A nanobody against the epsilon subunit of a sodium-translocating ATPase

The starting design is a 119-residue nanobody (VHH) that sits against two strands and their connecting loop in the Na(+)-translocating ATPase subunit epsilon from Clostridia.

Target sequence: MKKYHLRITTPAGNIFDGDAVRLSVRGVMGDLAIMAGHIPFVTALEDGEIKIYLSDIEIKKITCSGGVLTVSKDMVQVLASTASYSQDV

Starting nanobody: QLQLVESGGGLVQAGGSLRLSCTASGRTIIMGWFRQGPGKEREFVALILRIDDSTYYADSVKGRFTISRDNAKNTLYLQMNSLKSEDTAVYYCAAGNAVTTEPEYYKYWGKGTRVTVSS

Predicted complex (target, then binder):
């Protein structure tokens, strides 16, 4: 699976900075995913859970608020006012 | 469930133009065109994002092809100008919610419309 660089940042610092194969988020226009072969764009995110796929079976879950997704040629970044890892459940 | 129906394919001489249409039964974050030439894998041609109408093109078609959409009709277009024999392919309309040029991540596909460019 193709990987890309993903960073999740809050005012307190990076909560995630590494490679991912998929980022699943809820944008203002609905649910969307960022995959390899991504293209530049920006969107506000609804508050809630985002999913970081490190592989098709390894998933990290982060609850974010006040988020903006910024995708560039080189990197995918979420800037959030708050973010924390979600528990299973 | 989303259905995509392409039209507008046909036979055209090199240097000519065609306009493809794709009518969608619903809305997704991204729509695009892919093509599959004889003996080749399906390849990206162009895409458009619903959020801001941003467009992206494969290098092989930049300056010759224009993607657009009509939101009222929920219809995607591909204007193909200065056609070359290398553009001969079945053209597919695709839609999804993954922002990518990779065909494997598009969930919805039309049946395709055939474009033949003769020299």
């Amino acid at each position: 699976m193709k990987k890309y660089h993903l960073r999740i940042t809050t005012p307190a610092g990076n909560i995630f900075d590494g490679d991912a194969v998929r980022l699943s988020v809820r944008g203002v226009m609905g649910d969307l995913a960022i995959m390899a072969g991504h293209i530049p764009f920006v969107t506000a995110l609804e508050d809630g859970e985002i999913k970081i796929y490190l592989s098709d079976i390894e998933i990290k879950k982060i609850t974010c608020s006040g988020g903006v997704l910024t995708v560039s040629k080189d990197m995918v970044q979420v800037l959030a006012s708050t973010a924390s890892y979600s528990q299973d459940v | 469930q989303l259905q995509l129906v392409e039209s507008g394919g046909g036979l055209v001489q090199a240097g000519g133009s065609l306009r493809l249409s794709c009518t969608a039964s619903g809305r997704t974050i991204i729509m695009g065109w892919f093509r599959q030439g004889p003996g080749k894998e399906r390849e990206f041609v162009a895409l458009i994002l619903r959020i801001d109408d941003s467009t992206y093109y494969a290098d092989s078609v930049k300056g010759r092809f224009t993607i657009s959409r009509d939101n009222a009709k929920n219809t995607l277009y591909l204007q193909m100008n200065s056609l070359k024999s290398e553009d001969t392919a079945v053209y597919y309309c695709a839609a999804g919610n993954a922002v990518t040029t990779e065909p494997e991540y598009y969930k919805y596909w039309g049946k395709g419309t055939r474009v033949t460019v003769s020299s």

All structures and binding effects here are a computational model's plausible guesses, not measurements. Residues are numbered sequentially along each chain, not by an antibody scheme.

The binder's third hypervariable loop pairs with the target backbone: Asn97 and Val99 hydrogen-bond to target Ala33, Thr100 to Ala36, and Thr101 to Gly37. Binder Glu102 forms a salt bridge with target Lys2, and binder Tyr105 rests on target Met35. Binder Ile29, Arg50 and Ile51 gather around target Met29, while binder Leu47, Leu49, Tyr56 and Val99 cover a hydrophobic patch at target Ile39, Pro40 and Phe41. This design is the first baseline, the best so far, from which each round starts.

In round 1, the prediction for Y56W is that binding stays about level. Tryptophan lies against target Ile39 and Pro40 as tyrosine does, but gives up the hydrogen bond to the Pro40 backbone. Its broader ring may offset that loss. Tyr56 stays.

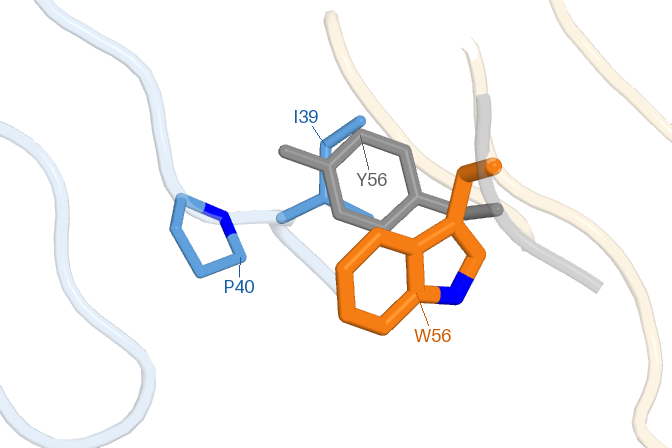
Y56W beside target Ile39 and Pro40, with the old side chain gray, the new one orange and target residues blue. These views use one predicted model apiece and draw its polar contacts as dashes; the text follows the consensus of the predictions, so the two can differ.

Judged against the baseline, Y56W/V99I/T100L in round 2 confers greatly diminished predicted binding. The variant cannot be placed reliably, so its contacts are unknown. Since Y56W alone is tolerated, suspicion falls on the added bulk at binder positions 99 and 100, where the two backbones meet, though neither mutation is isolated. The set is dropped.

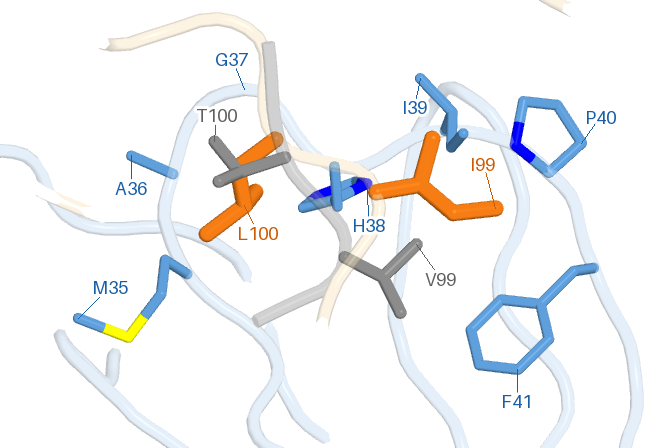
V99I and T100L, laid onto the earlier design's pose, with target Met35 through Phe41.

In round 3, the modelled interaction between the target and the T101I variant benefits. The main-chain hydrogen bond to target Gly37 survives, and isoleucine now also presses against that residue. Glycine leaves its backbone exposed, plausibly offering a surface that a larger nonpolar group can cover. T101I joins the baseline.

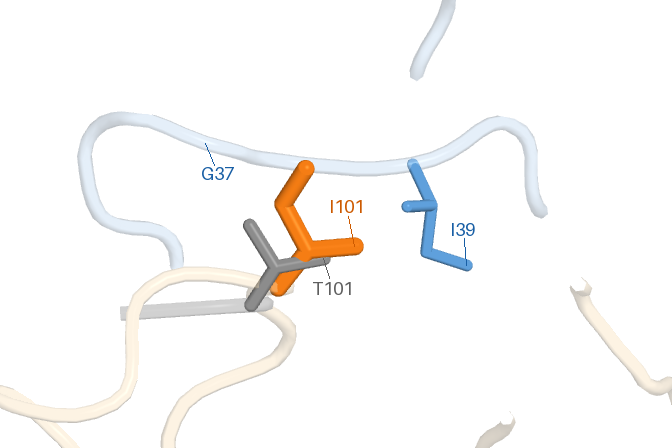
T101I with target Gly37 and Ile39.

With R50K in round 4, predicted affinity decreases. Arginine lies along target Met29 and hydrogen-bonds to its backbone, whereas lysine finds no lasting contact. Both are positive, so the reach and bonding geometry of the guanidinium group probably matter more than charge. Arg50 is retained.

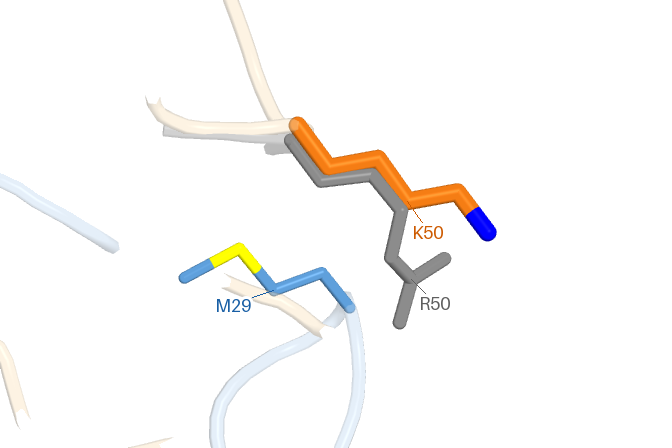
R50K with target Met29.

T100N, in round 5, is predicted to weaken binding severely. In the baseline, threonine hydrogen-bonds to the backbone of target Ala36 and Gly37; with asparagine, no dependable binding arrangement emerges. Polarity alone seems insufficient, and this target loop may require threonine's compact shape and hydroxyl position. The baseline holds.

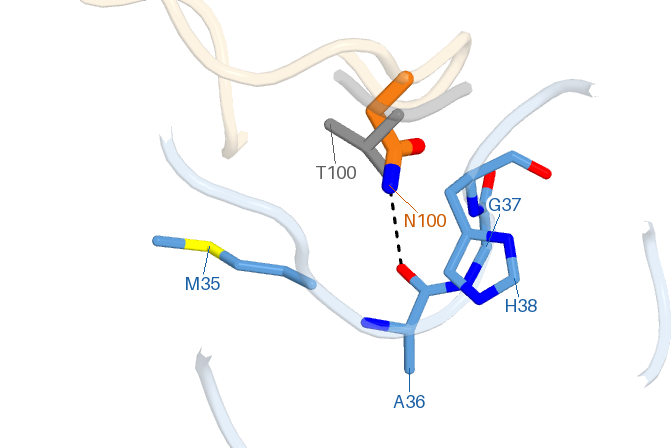
T100N with target Met35 through His38.

Carrying V99R/E102Y/Y105F in round 6, the binder is expected to bind far less readily. Its position on the target becomes uncertain, and the set is discarded. Binder Val99 normally nestles among target Ile34, Ile39 and Phe41, an unlikely home for a long, charged arginine. The accompanying mutations, however, prevent assigning the loss to that change.

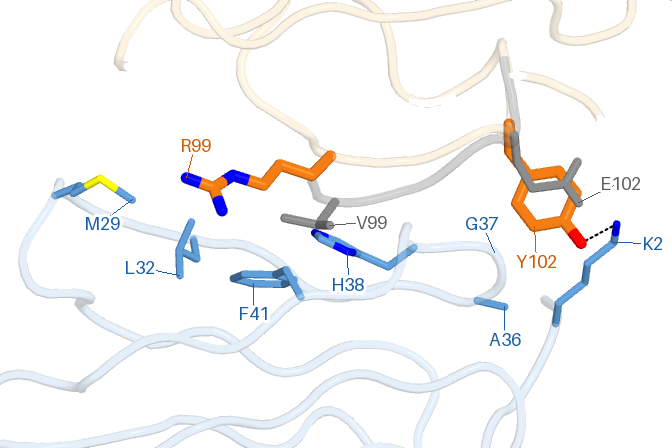
V99R and E102Y with target residues including Lys2, Ala36, Gly37 and Phe41.

The forecast for I51N in round 7 is essentially flat binding. Asparagine touches target Met29 as isoleucine does, although binder Ile29 slips away from target Leu32. Position 51 appears not to require a hydrophobic side chain, but without a gain Ile51 stays.

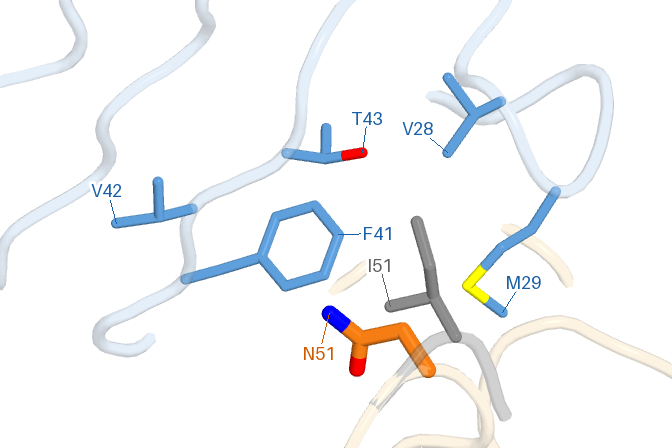
I51N with target Val28, Met29 and Phe41 through Thr43.

Compared with the baseline, I29N/R50N/Y105F in round 8 gives poorer computed binding. Binder Asn29 keeps target Leu32 but exchanges contact with target Met29 for a hydrogen bond to the Asp31 backbone. Binder Asn50 loses arginine's hold on that same methionine, while Phe105 preserves tyrosine's packing against target Met35 and Ala36. Uncovering the methionine is a plausible cost, though the effects are mixed together. None is kept.

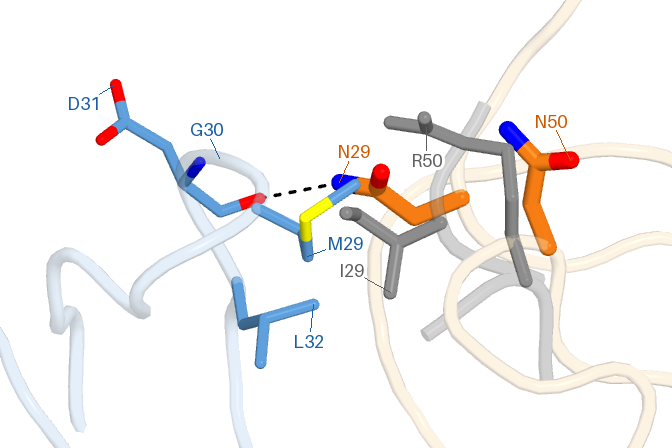
I29N and R50N with target Met29 through Leu32.

In round 9, with I29N alone, the predicted interaction suffers. Asparagine again bonds to the backbone of target Asp31 and leaves target Met29, while binder Ile51 picks up target Val28. The new hydrogen bond, which must compete with water, apparently fails to repay the lost nonpolar contact. Ile29 remains.

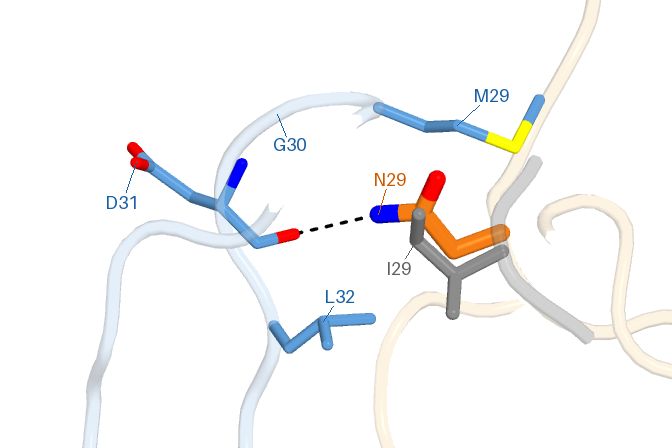
I29N with target Met29, Gly30, Asp31 and Leu32.

With E102Y in round 10, affinity is expected to increase. The salt bridge to target Lys2 gives way to tyrosine packing across Lys2, Ala36 and Gly37, while binder Tyr105 relinquishes Ala36. A ring can cover both lysine's hydrocarbon stem and the small loop residues, which may be worth more than a charge pair. E102Y is carried forward alongside T101I.

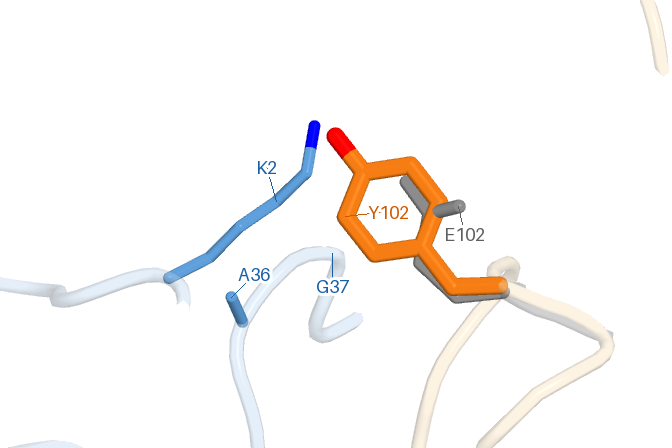
E102Y with target Lys2, Ala36 and Gly37.

I29P, in round 11, weakens modelled binding. Proline retains target Leu32 but loses target Met29, and binder Leu49 parts from target Ile39. Proline may constrain the binder's backbone, but the loss it shares with asparagine suggests that reaching the methionine matters. The mutation is set aside.

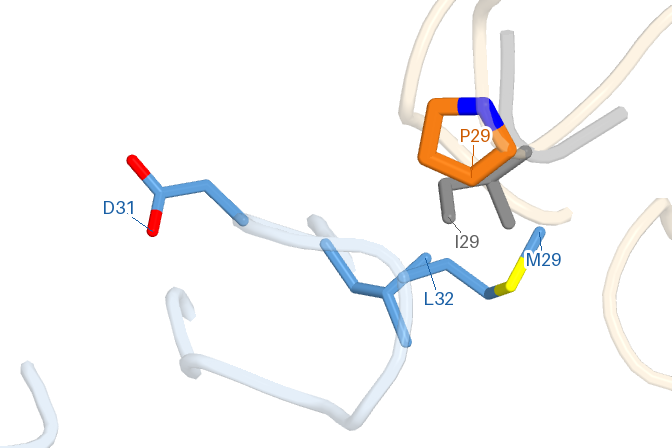
I29P with target Met29, Asp31 and Leu32.

Bearing I30T/D52G/A98V in round 12, the binder is predicted to bind more readily. Binder Ala98 only grazes target Ala33 and Met35, whereas valine settles against Met35. Binder Val99 gains a main-chain hydrogen bond to Met35 and loses contact with target Ile39. Binder position 30 gives up a faint touch on Ile39, and position 52 has no persistent target contact before or after. A snugger fit at 98 is an attractive explanation, but the other mutations could act through loop shape. All three enter the baseline.

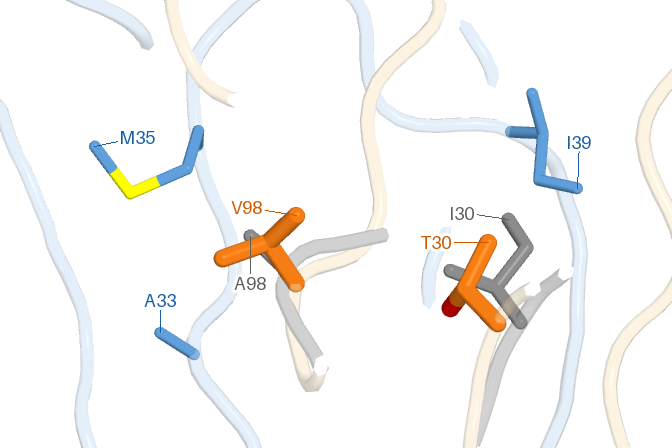
A98V and I30T with target Ala33, Met35 and Ile39.

For the reversion Y102E in round 13, the prediction is that binding goes down. Glutamate merely brushes target Lys2, Ala36 and Gly37, without recovering its salt bridge. Other contacts shift: binder Val99 regains target Ile39 but loses its bond to Met35, and binder Ile29 and Leu49 each shed some packing. The result supports the value of a ring here, and Tyr102 stays.

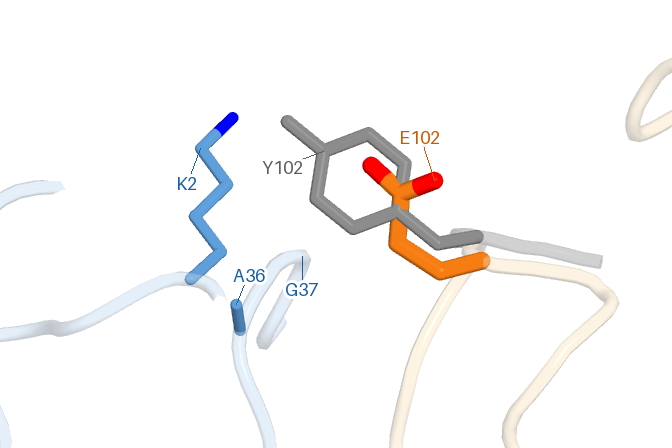
Y102E with target Lys2, Ala36 and Gly37.

Set against the baseline, L49I/N97F/T100Q in round 14 brings much weaker predicted binding, with no trustworthy placement. The mutations alter binder residues that meet target Ile39 and Phe41, Ala33, and Ala36, respectively. Replacing Thr100 is a likely contributor, given round 5, but the other two cannot be cleared. The baseline is unchanged.

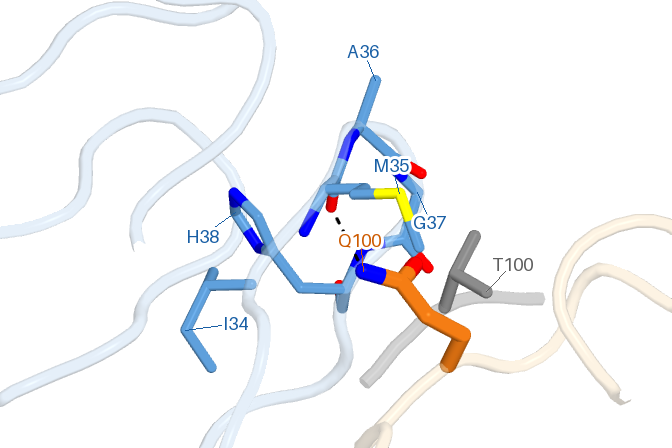
T100Q with target Ile34 through His38.

In round 15, the computed interaction with the I29L/T100M/Y102D variant suffers heavily. The complex is too uncertain for new contacts to be read. Methionine lacks threonine's hydroxyl, aspartate lacks tyrosine's ring, and leucine changes the shape facing target Met29. Any of these could contribute, and none is adopted.

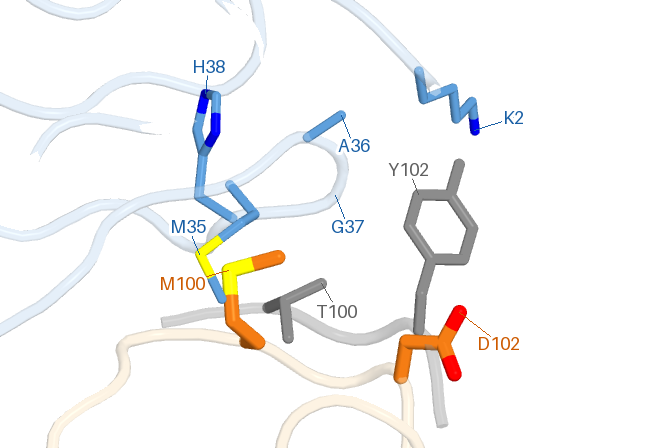
T100M and Y102D with target Lys2 and Met35 through His38.

With Y105R in round 16, affinity is expected to fall sharply. In the current baseline, tyrosine rests on target Met35 and hydrogen-bonds to the backbone of target Lys2. Arginine keeps only the Met35 contact. Losing the ring and bringing positive charge near Lys2 may add to the cost of the missing bond. Tyr105 is retained.

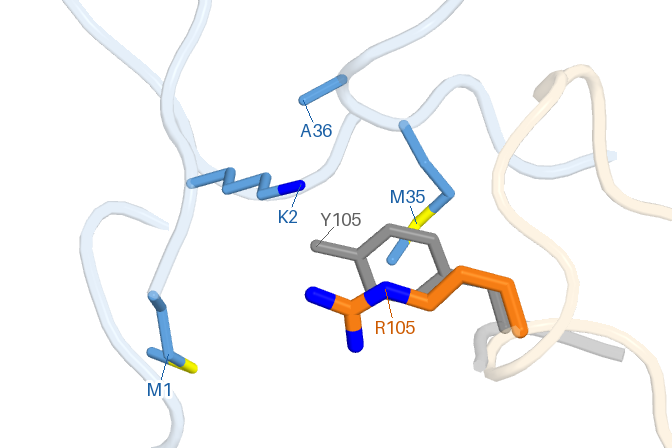
Y105R with target Met1, Lys2, Met35 and Ala36.

Y105F, in round 17, weakens predicted binding. The ring still meets target Met35, but the bond to the Lys2 backbone disappears with the hydroxyl, and binder Val99 loses its bond to Met35. The loss is milder than with arginine, suggesting that ring and hydroxyl both contribute. The baseline stands.

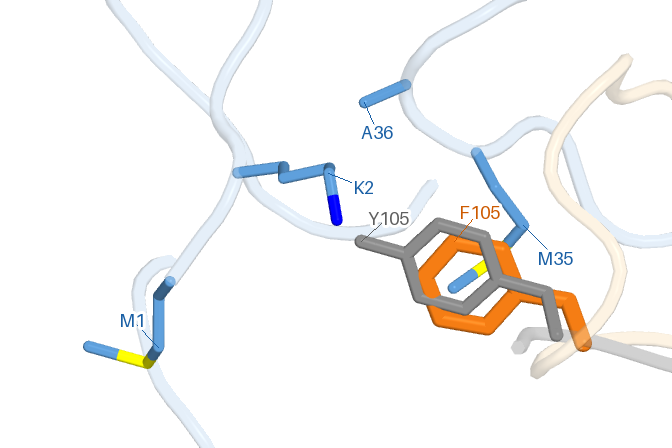
Y105F with target Met1, Lys2, Met35 and Ala36.

The best design overall is that of round 12, carrying I30T/D52G/A98V/T101I/E102Y. It has a confidently modelled interface and is predicted to bind far better than the start.

Final nanobody: QLQLVESGGGLVQAGGSLRLSCTASGRTITMGWFRQGPGKEREFVALILRIGDSTYYADSVKGRFTISRDNAKNTLYLQMNSLKSEDTAVYYCAAGNVVTIYPEYYKYWGKGTRVTVSS

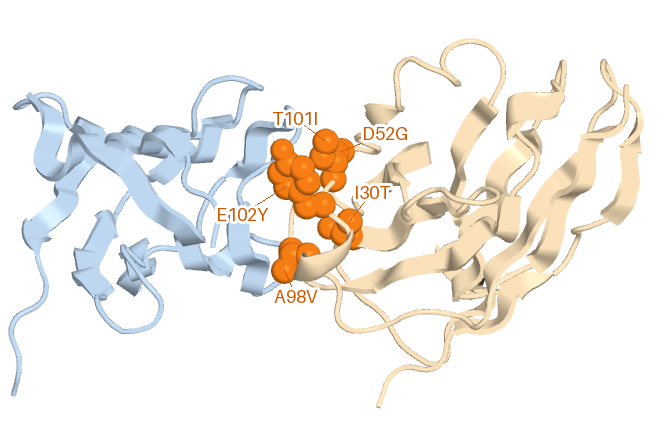
The whole final complex, with the target pale blue, the binder pale orange and side chains that differ from the start as orange spheres.

The predictions favor a binder whose residues 97 to 101 follow the target backbone from Ala33 to Gly37, with valine at 99, threonine at 100 and nonpolar isoleucine at 101. Valine at 98 fits against target Met35, though its benefit is seen only together with I30T/D52G. Tyrosine is preferred at 102, apparently for its broad ring, and at 105 for both ring and hydroxyl. Target Lys2 still finds a salt bridge in the final design, through binder Glu104.

Around this core, the models favor binder Ile29 and Arg50 against target Met29, and retain Leu47, Leu49 and an aromatic residue at 56 over target Ile39 to Phe41. Binder position 51 tolerates asparagine. They disfavor asparagine or proline at 29, lysine at 50, glutamate at 102, and arginine or phenylalanine at 105. Above all, they argue against larger side chains at 99 and 100: every variant carrying one loses its reliable fit, although only T100N shows this on its own.